Student: The target is the nucleoside-triphosphatase THEP1 from Sulfolobaceae: MQTRLRVYITGEPGVGKTTIFLKVIDKLKSQGYSISGFYCPEVREKGQRIGFKIKSLDNEVEDWLASIYAKSSIKIGKYYITINEDIINKIKEKISKSEIIGIDEIGPMELSVPKLKEIIDYVLNEKPIVVAVVHRKISFKDGKTFVVTYENRNRLDNEIFNYIISSIQ

The starting design is an 81-residue minibinder: QFFESGDFEAEVEMFEFEDKKTGKTRLLGLIMLTKGDKIKILLFRIKNKELEEEYKKLVKEAKESGDYTKLVKFIKEKKNQ

Predicted complex (target, then binder):
Amino acid sequence: MQTRLRVYITGEPGVGKTTIFLKVIDKLKSQGYSISGFYCPEVREKGQRIGFKIKSLDNEVEDWLASIYAKSSIKIGKYYITINEDIINKIKEKISKSEIIGIDEIGPMELSVPKLKEIIDYVLNEKPIVVAVVHRKISFKDGKTFVVTYENRNRLDNEIFNYIISSIQ
Amino acid sequence: QFFESGDFEAEVEMFEFEDKKTGKTRLLGLIMLTKGDKIKILLFRIKNKELEEEYKKLVKEAKESGDYTKLVKFIKEKKNQ
């Protein structure tokens, strides 16, 4: 596999970026591709967002990434970064073994965790195929960016998937 | 190496963070450098007003000139302090 491919997914907050990302990952898995990486689902209490978890794409590893309740030295917006280093190491091991890497999201919170940034730097520069959700303020020039909107979010996962498949072959 | 040539593209963004100890809002600078297929991301936690003012000045100068060398050097020097 000599293809270098970068696919970025961006858009306004709450438009459905994570949903599109996970649908693309699931479609690639159903085709038999080996995929690893992580995503960061939000956690809510009584309708209010209280933090984020980090989960491996195979859902085997999960922990808190950030919350309003934690006590740490790093706070981005209202969330304290609390991720366990052991969890990061487990995710890194899975990533080292895969050719297709999915990340949701490359943003200030994830980049503020040194060991996550190390993984993100490695993935962006060294892995052959990367599919990533990117914070709306971040722009990468080494790949194709798809913008999620309310008008396209019912079809964009298929478009991204088809683009990836046609680029691999 | 990567930063020592003048052939890179740069993008600079700022995010807010709160210093837990003081409760003050400060800036997190994010600088993305691209050369061909290589990407380097620099993060700079701007911990006081003096650094914030110099950082903003250097960002403005870099955007106007297209030369990010001074900004990158400043970040590297201040991260080690």

Where do they meet?

Tutor: Three binder strands and their loops face a site that includes the target's hydrophobic P108, L111, I138 and F140. Around these lie charged target residues such as R4, K75, K117, E126 and K137. Every structure here is a prediction, and every outcome is computed from those structures, never measured. Each step is compared with the working design, the best so far.

Student: What do F15L and L28W do to the starting design?

Tutor: Predicted binding is reduced. Binder F15, on the first strand, rests against target P108, H135 and K137, while L28, on the second, only grazes the target. The variant has no reliable pose, so its contacts are unknown. Losing the ring or crowding the interface with tryptophan could each be responsible.

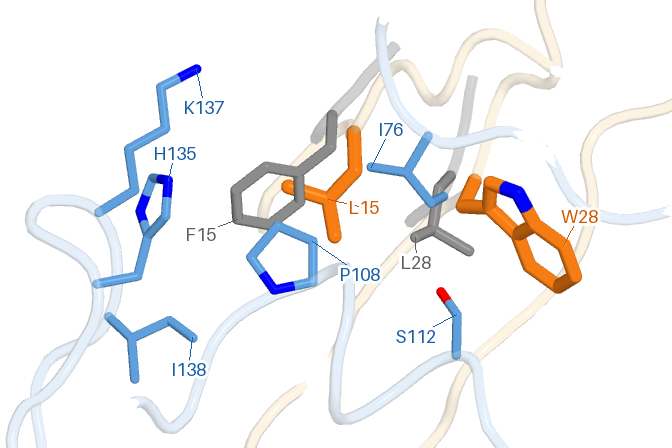
F15L and L28W overlaid on the earlier pose near target P108, H135 and K137, with old side chains gray, new ones orange and target residues blue. Throughout, dashed lines are the polar contacts of just the one model drawn; some don't hold up in repeat predictions, and the text doesn't count them.

Student: What about F15Y with F17Y?

Tutor: That pair underperforms in silico, again with no dependable pose. Binder F17, also on the first strand, originally brushes target K75 and I76. Each ring gains a hydroxyl, which can be costly to bury without a hydrogen-bond partner, but their effects cannot be separated.

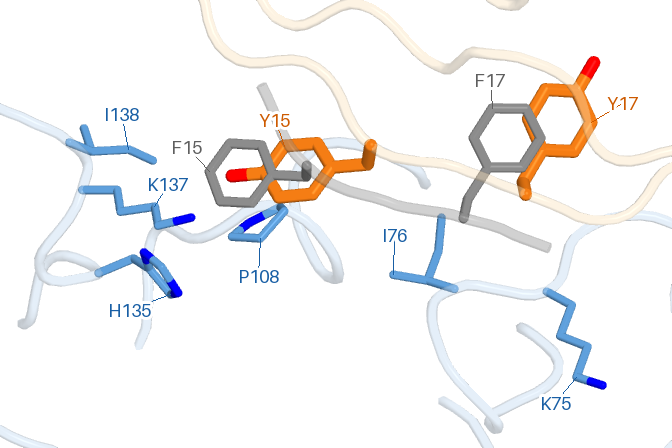
F15Y and F17Y with target K75, I76, P108, H135 and K137.

Student: And D7N with M32R?

Tutor: The variant is predicted to bind far more weakly and cannot be placed with confidence. The binder's loop residue D7 has no lasting target contact, whereas M32, on the second strand, lies against target I138, S139 and F140. A charge on that largely hydrophobic patch is the likelier problem.

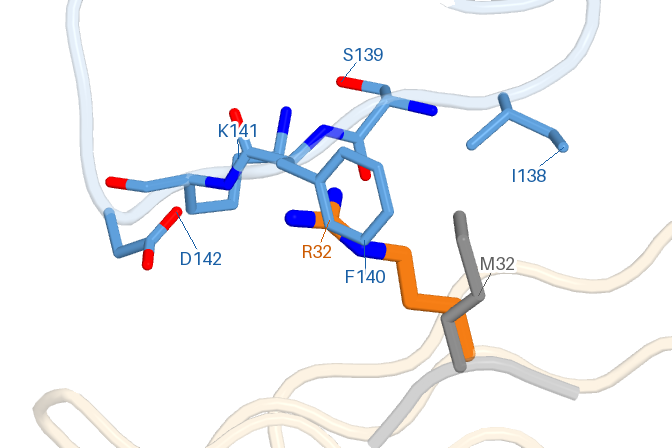
M32R overlaid on the earlier pose beside target I138, S139 and F140.

Student: How do E13N and I41F fare?

Tutor: Predicted binding is improved, and both enter the working design. On the binder's first strand, N13 keeps the contact with target K137 and adds a hydrogen bond to its backbone. On the third, F41 retains contact with target L111 and F140 and the backbone hydrogen bond to K117, and also reaches L124. The larger ring may fill this hydrophobic hollow better.

The pose shifts too. Binder E11 trades its salt bridge with target K141 for packing against I138 and hydrogen bonds to S139, while binder E18 loses its bridge to target K75. Neither substitution can take sole credit.

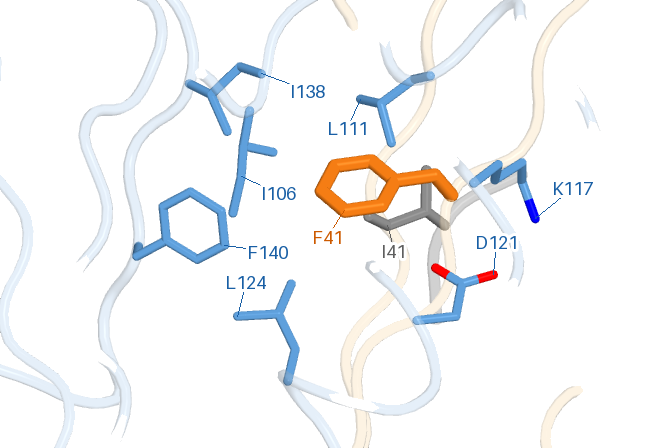
I41F among target I106, L111, K117, L124, I138 and F140.

Student: What happens with E11L, E18D and K20L?

Tutor: The result is inferior by the score. Binder L11 still touches target I138 but cannot make glutamate's hydrogen bonds to S139. Binder D18, where E18 had little contact, pairs backbone to backbone with target K75. In the adjoining loop, L20 leaves target K78 for S73 and Y80, with a backbone bond to S73. Binder M32 also loses target I138. The losses may outweigh the new bonds, even with an added salt bridge from binder E9 to target K141.

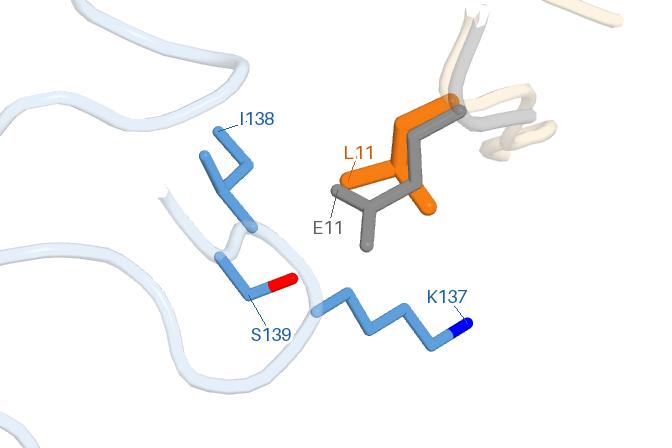
E11L beside target K137, I138 and S139.

Student: What comes of F17I with L30W?

Tutor: It underperforms badly in silico, leaving no trustworthy pose. Binder F17 only skims target G77 at this point, but L30, on the second strand, nestles against target L111 and I138. Tryptophan may be too bulky there.

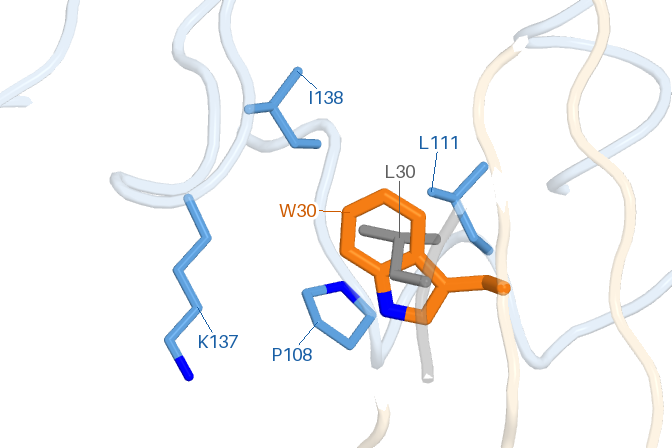
L30W near target P108, L111, K137 and I138.

Student: And the loop substitutions F2L, K21E and R45L?

Tutor: Predicted binding is greatly reduced, and the pose becomes uncertain. Binder F2 has no steady contact, and R45 lightly touches target I74, I76 and S112. Binder K21 sits near the like charge of target K71, so reversing it might seem helpful. The contacts do not explain this result.

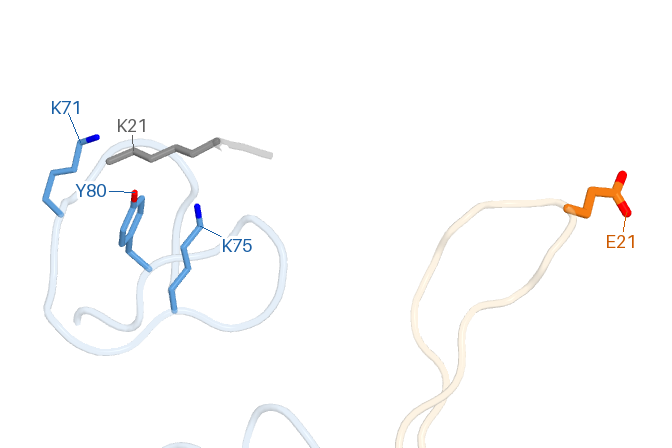
K21E overlaid on the earlier pose near target K71, K75 and Y80.

Student: How about K20D with I39T?

Tutor: This variant outperforms the working design in silico and replaces it. Binder D20 touches target Y80, where K20 touched K78, and a negative charge plausibly suits this lysine-rich region. On the third strand, T39 gives up isoleucine's contact with target F140 but keeps the backbone hydrogen bond to N125. Binder E18 and D37 regain salt bridges with target K75 and R4, respectively, although binder F41 loses target L124 and binder L43 loses target K117. The gain belongs to the pair.

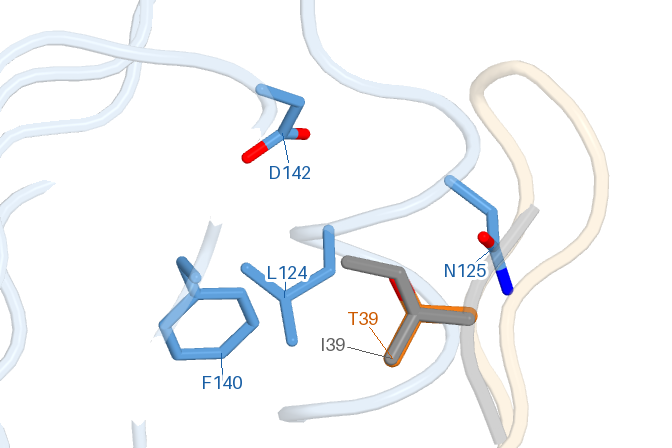
I39T beside target L124, N125 and F140.

Student: What do M14E and E16H give?

Tutor: A design predicted to bind more weakly. Both lie on the binder's first strand. E14 makes a backbone hydrogen bond to target K137, which M14 only grazed, and H16 stays as marginal to target I76 and G77 as E16 was. Binder E11 loses contact with target I138, but these small changes offer no clear explanation.

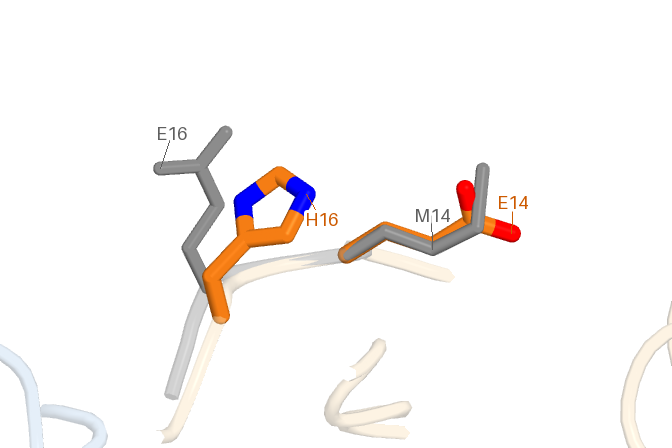
M14E and E16H, with no target residue close enough to be drawn.

Student: And L30Y with F41M?

Tutor: The pair is far inferior by the score and has no convincing pose. Binder L30 and F41 both press on target L111 and I138, and F41 also meets I106 and F140. Adding a large polar ring at one position while removing a rigid ring at the other probably spoils their fit.

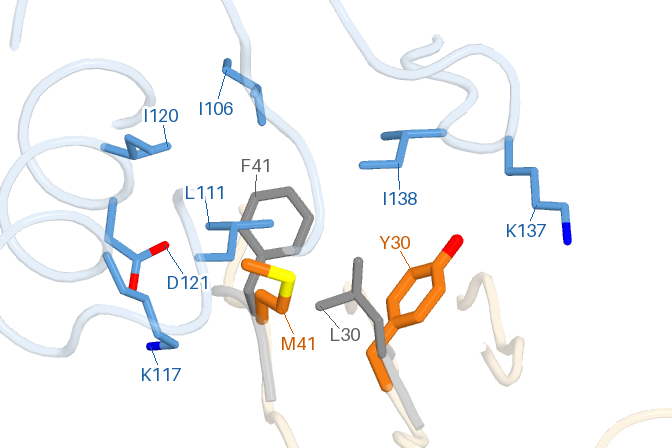
L30Y and F41M overlaid on the earlier pose near target I106, L111, K117 and I138.

Student: What about E11L, E18W and L43K?

Tutor: Predicted binding falls sharply, and no pose is reliable. The new side chains cannot reproduce binder E11's hydrogen bonds to target S139 or binder E18's salt bridge with target K75. Replacing binder L43, which lies against target S112, adds a positive charge in the region of target K117. Any of these could contribute.

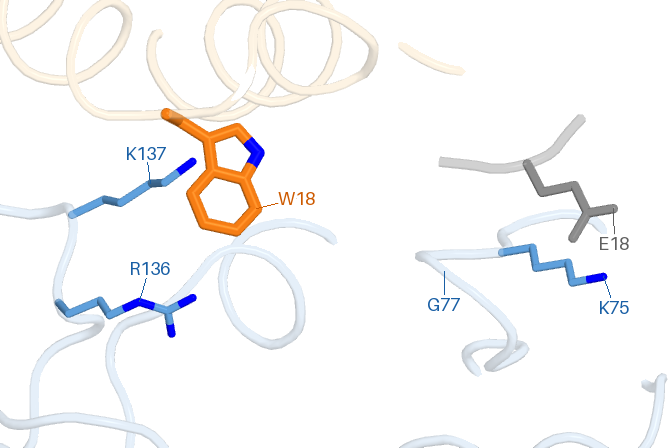
E18W overlaid on the earlier pose near target K75, G77 and K137.

Student: How do N13E, T39S and F41I compare?

Tutor: They underperform by a wide margin in silico, without a settled pose. Binder T39 bonds to target N125 through its backbone, which serine could also do. The other substitutions undo the earlier E13N and I41F, removing the amide beside target K137 and the ring against target L111 and F140. That supports the pair's value without showing which matters more.

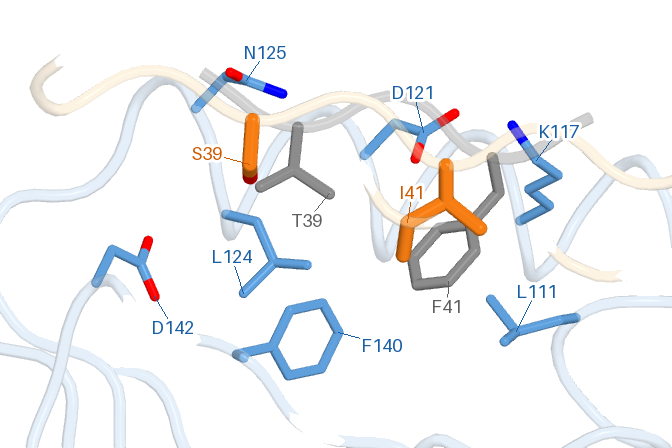
F41I and T39S near target L111, K117, L124, N125 and F140.

Student: What follows from F15L with L30S?

Tutor: Much weaker predicted binding, with no credible placement. Binder F15 covers target P108, and binder L30 covers target L111 and I138, so shrinking both presumably leaves hydrophobic surface unfilled. Larger and smaller replacements for L30 have now fared poorly, which suggests a close fit, though none comes alone.

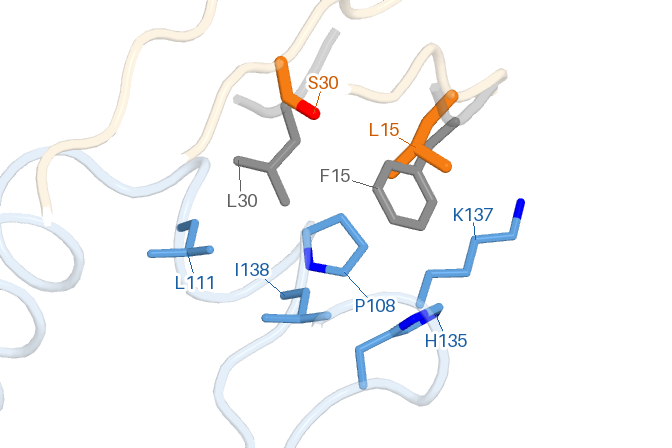
F15L and L30S overlaid on the earlier pose near target P108, L111, H135 and I138.

Student: And D37L with R45L?

Tutor: The variant is markedly inferior by the score, and its pose is unresolved. Binder D37, in a loop, holds target R4 through packing, a backbone hydrogen bond and a salt bridge that leucine cannot form. Binder R45 touches target I74. R45L appears in another large drop too, so D37L cannot take all the blame.

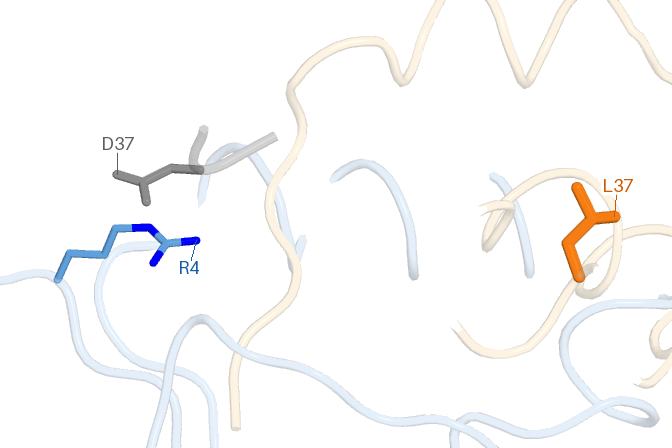
D37L overlaid on the earlier pose beside target R4.

Student: What do N13E, F15Y and K38A do?

Tutor: They greatly reduce predicted binding and leave the pose in doubt. The first two alter the binder's contacts around target K137. Binder K38, on the third strand, leans on target N125 and forms a salt bridge with E126, which alanine cannot make. The individual costs are unknown.

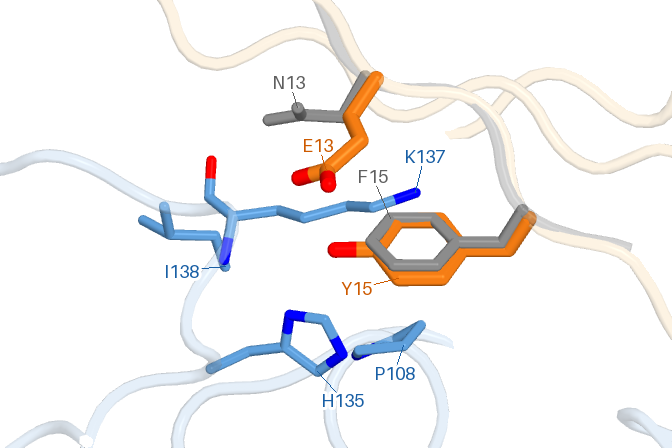
F15Y and N13E overlaid on the earlier pose near target P108, H135 and K137.

Student: How about F2L, L43V and I46P?

Tutor: This design is predicted to bind more tightly, and all three are kept. Binder V43, on the third strand, contacts target L111, where L43 contacted S112. Valine favors strands and may suit that hydrophobic neighbor. The binder's loop positions 2 and 46 have no steady target contact before or after, though proline could stiffen its loop. Binder M14 gains a backbone hydrogen bond to target K137, binder F17 reaches target P108, and binder D19 takes over from E18 in bridging to target K75. No substitution is isolated.

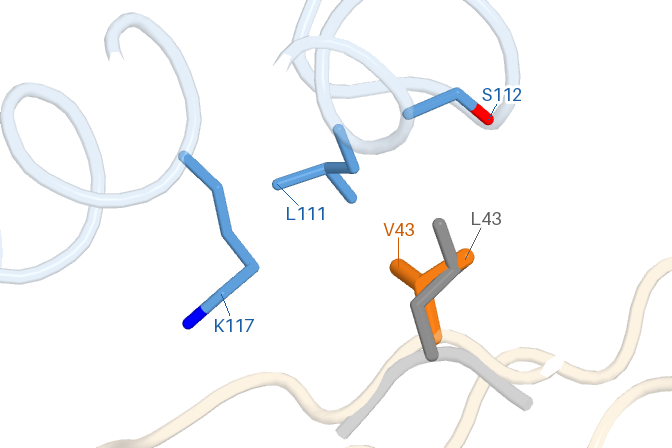
L43V beside target L111, S112 and K117.

Student: Which design is best overall?

Tutor: This one, carrying F2L, E13N, K20D, I39T, I41F, L43V and I46P. It has a confidently modelled interface and far outperforms the start in silico: QLFESGDFEAEVNMFEFEDDKTGKTRLLGLIMLTKGDKTKFLVFRPKNKELEEEYKKLVKEAKESGDYTKLVKFIKEKKNQ

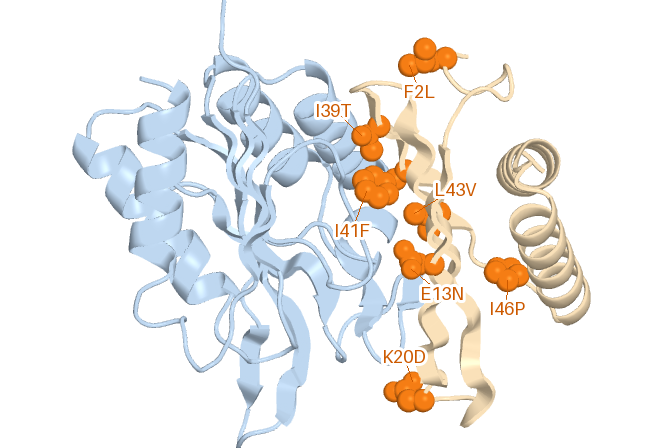
The whole final complex, with the target pale blue, the binder pale orange and side chains that differ from the start as orange spheres.

Student: So what does this target want from a binder?

Tutor: The predictions favor a closely fitted hydrophobic center. Binder F15, F17 and L28 gather on target P108, while binder L30, M32, F41 and V43 together cover target L111, I138 and F140.

Around that center, they favor hydrogen bonds from binder E11 to target S139 and from binder N13 to the backbone of target K137. The binder's backbone contributes at positions 14, 39 and 41. Complementary charges line the rim: binder D19 and D20 with target K75, binder D37 with target R4, and binder K38 with target E126.

They disfavor combinations that replace F15, resize L30, put a charge at 32, remove the ring at 41 or swap out R45 or those polar partners. Because substitutions always come in groups, each single-position preference remains an inference.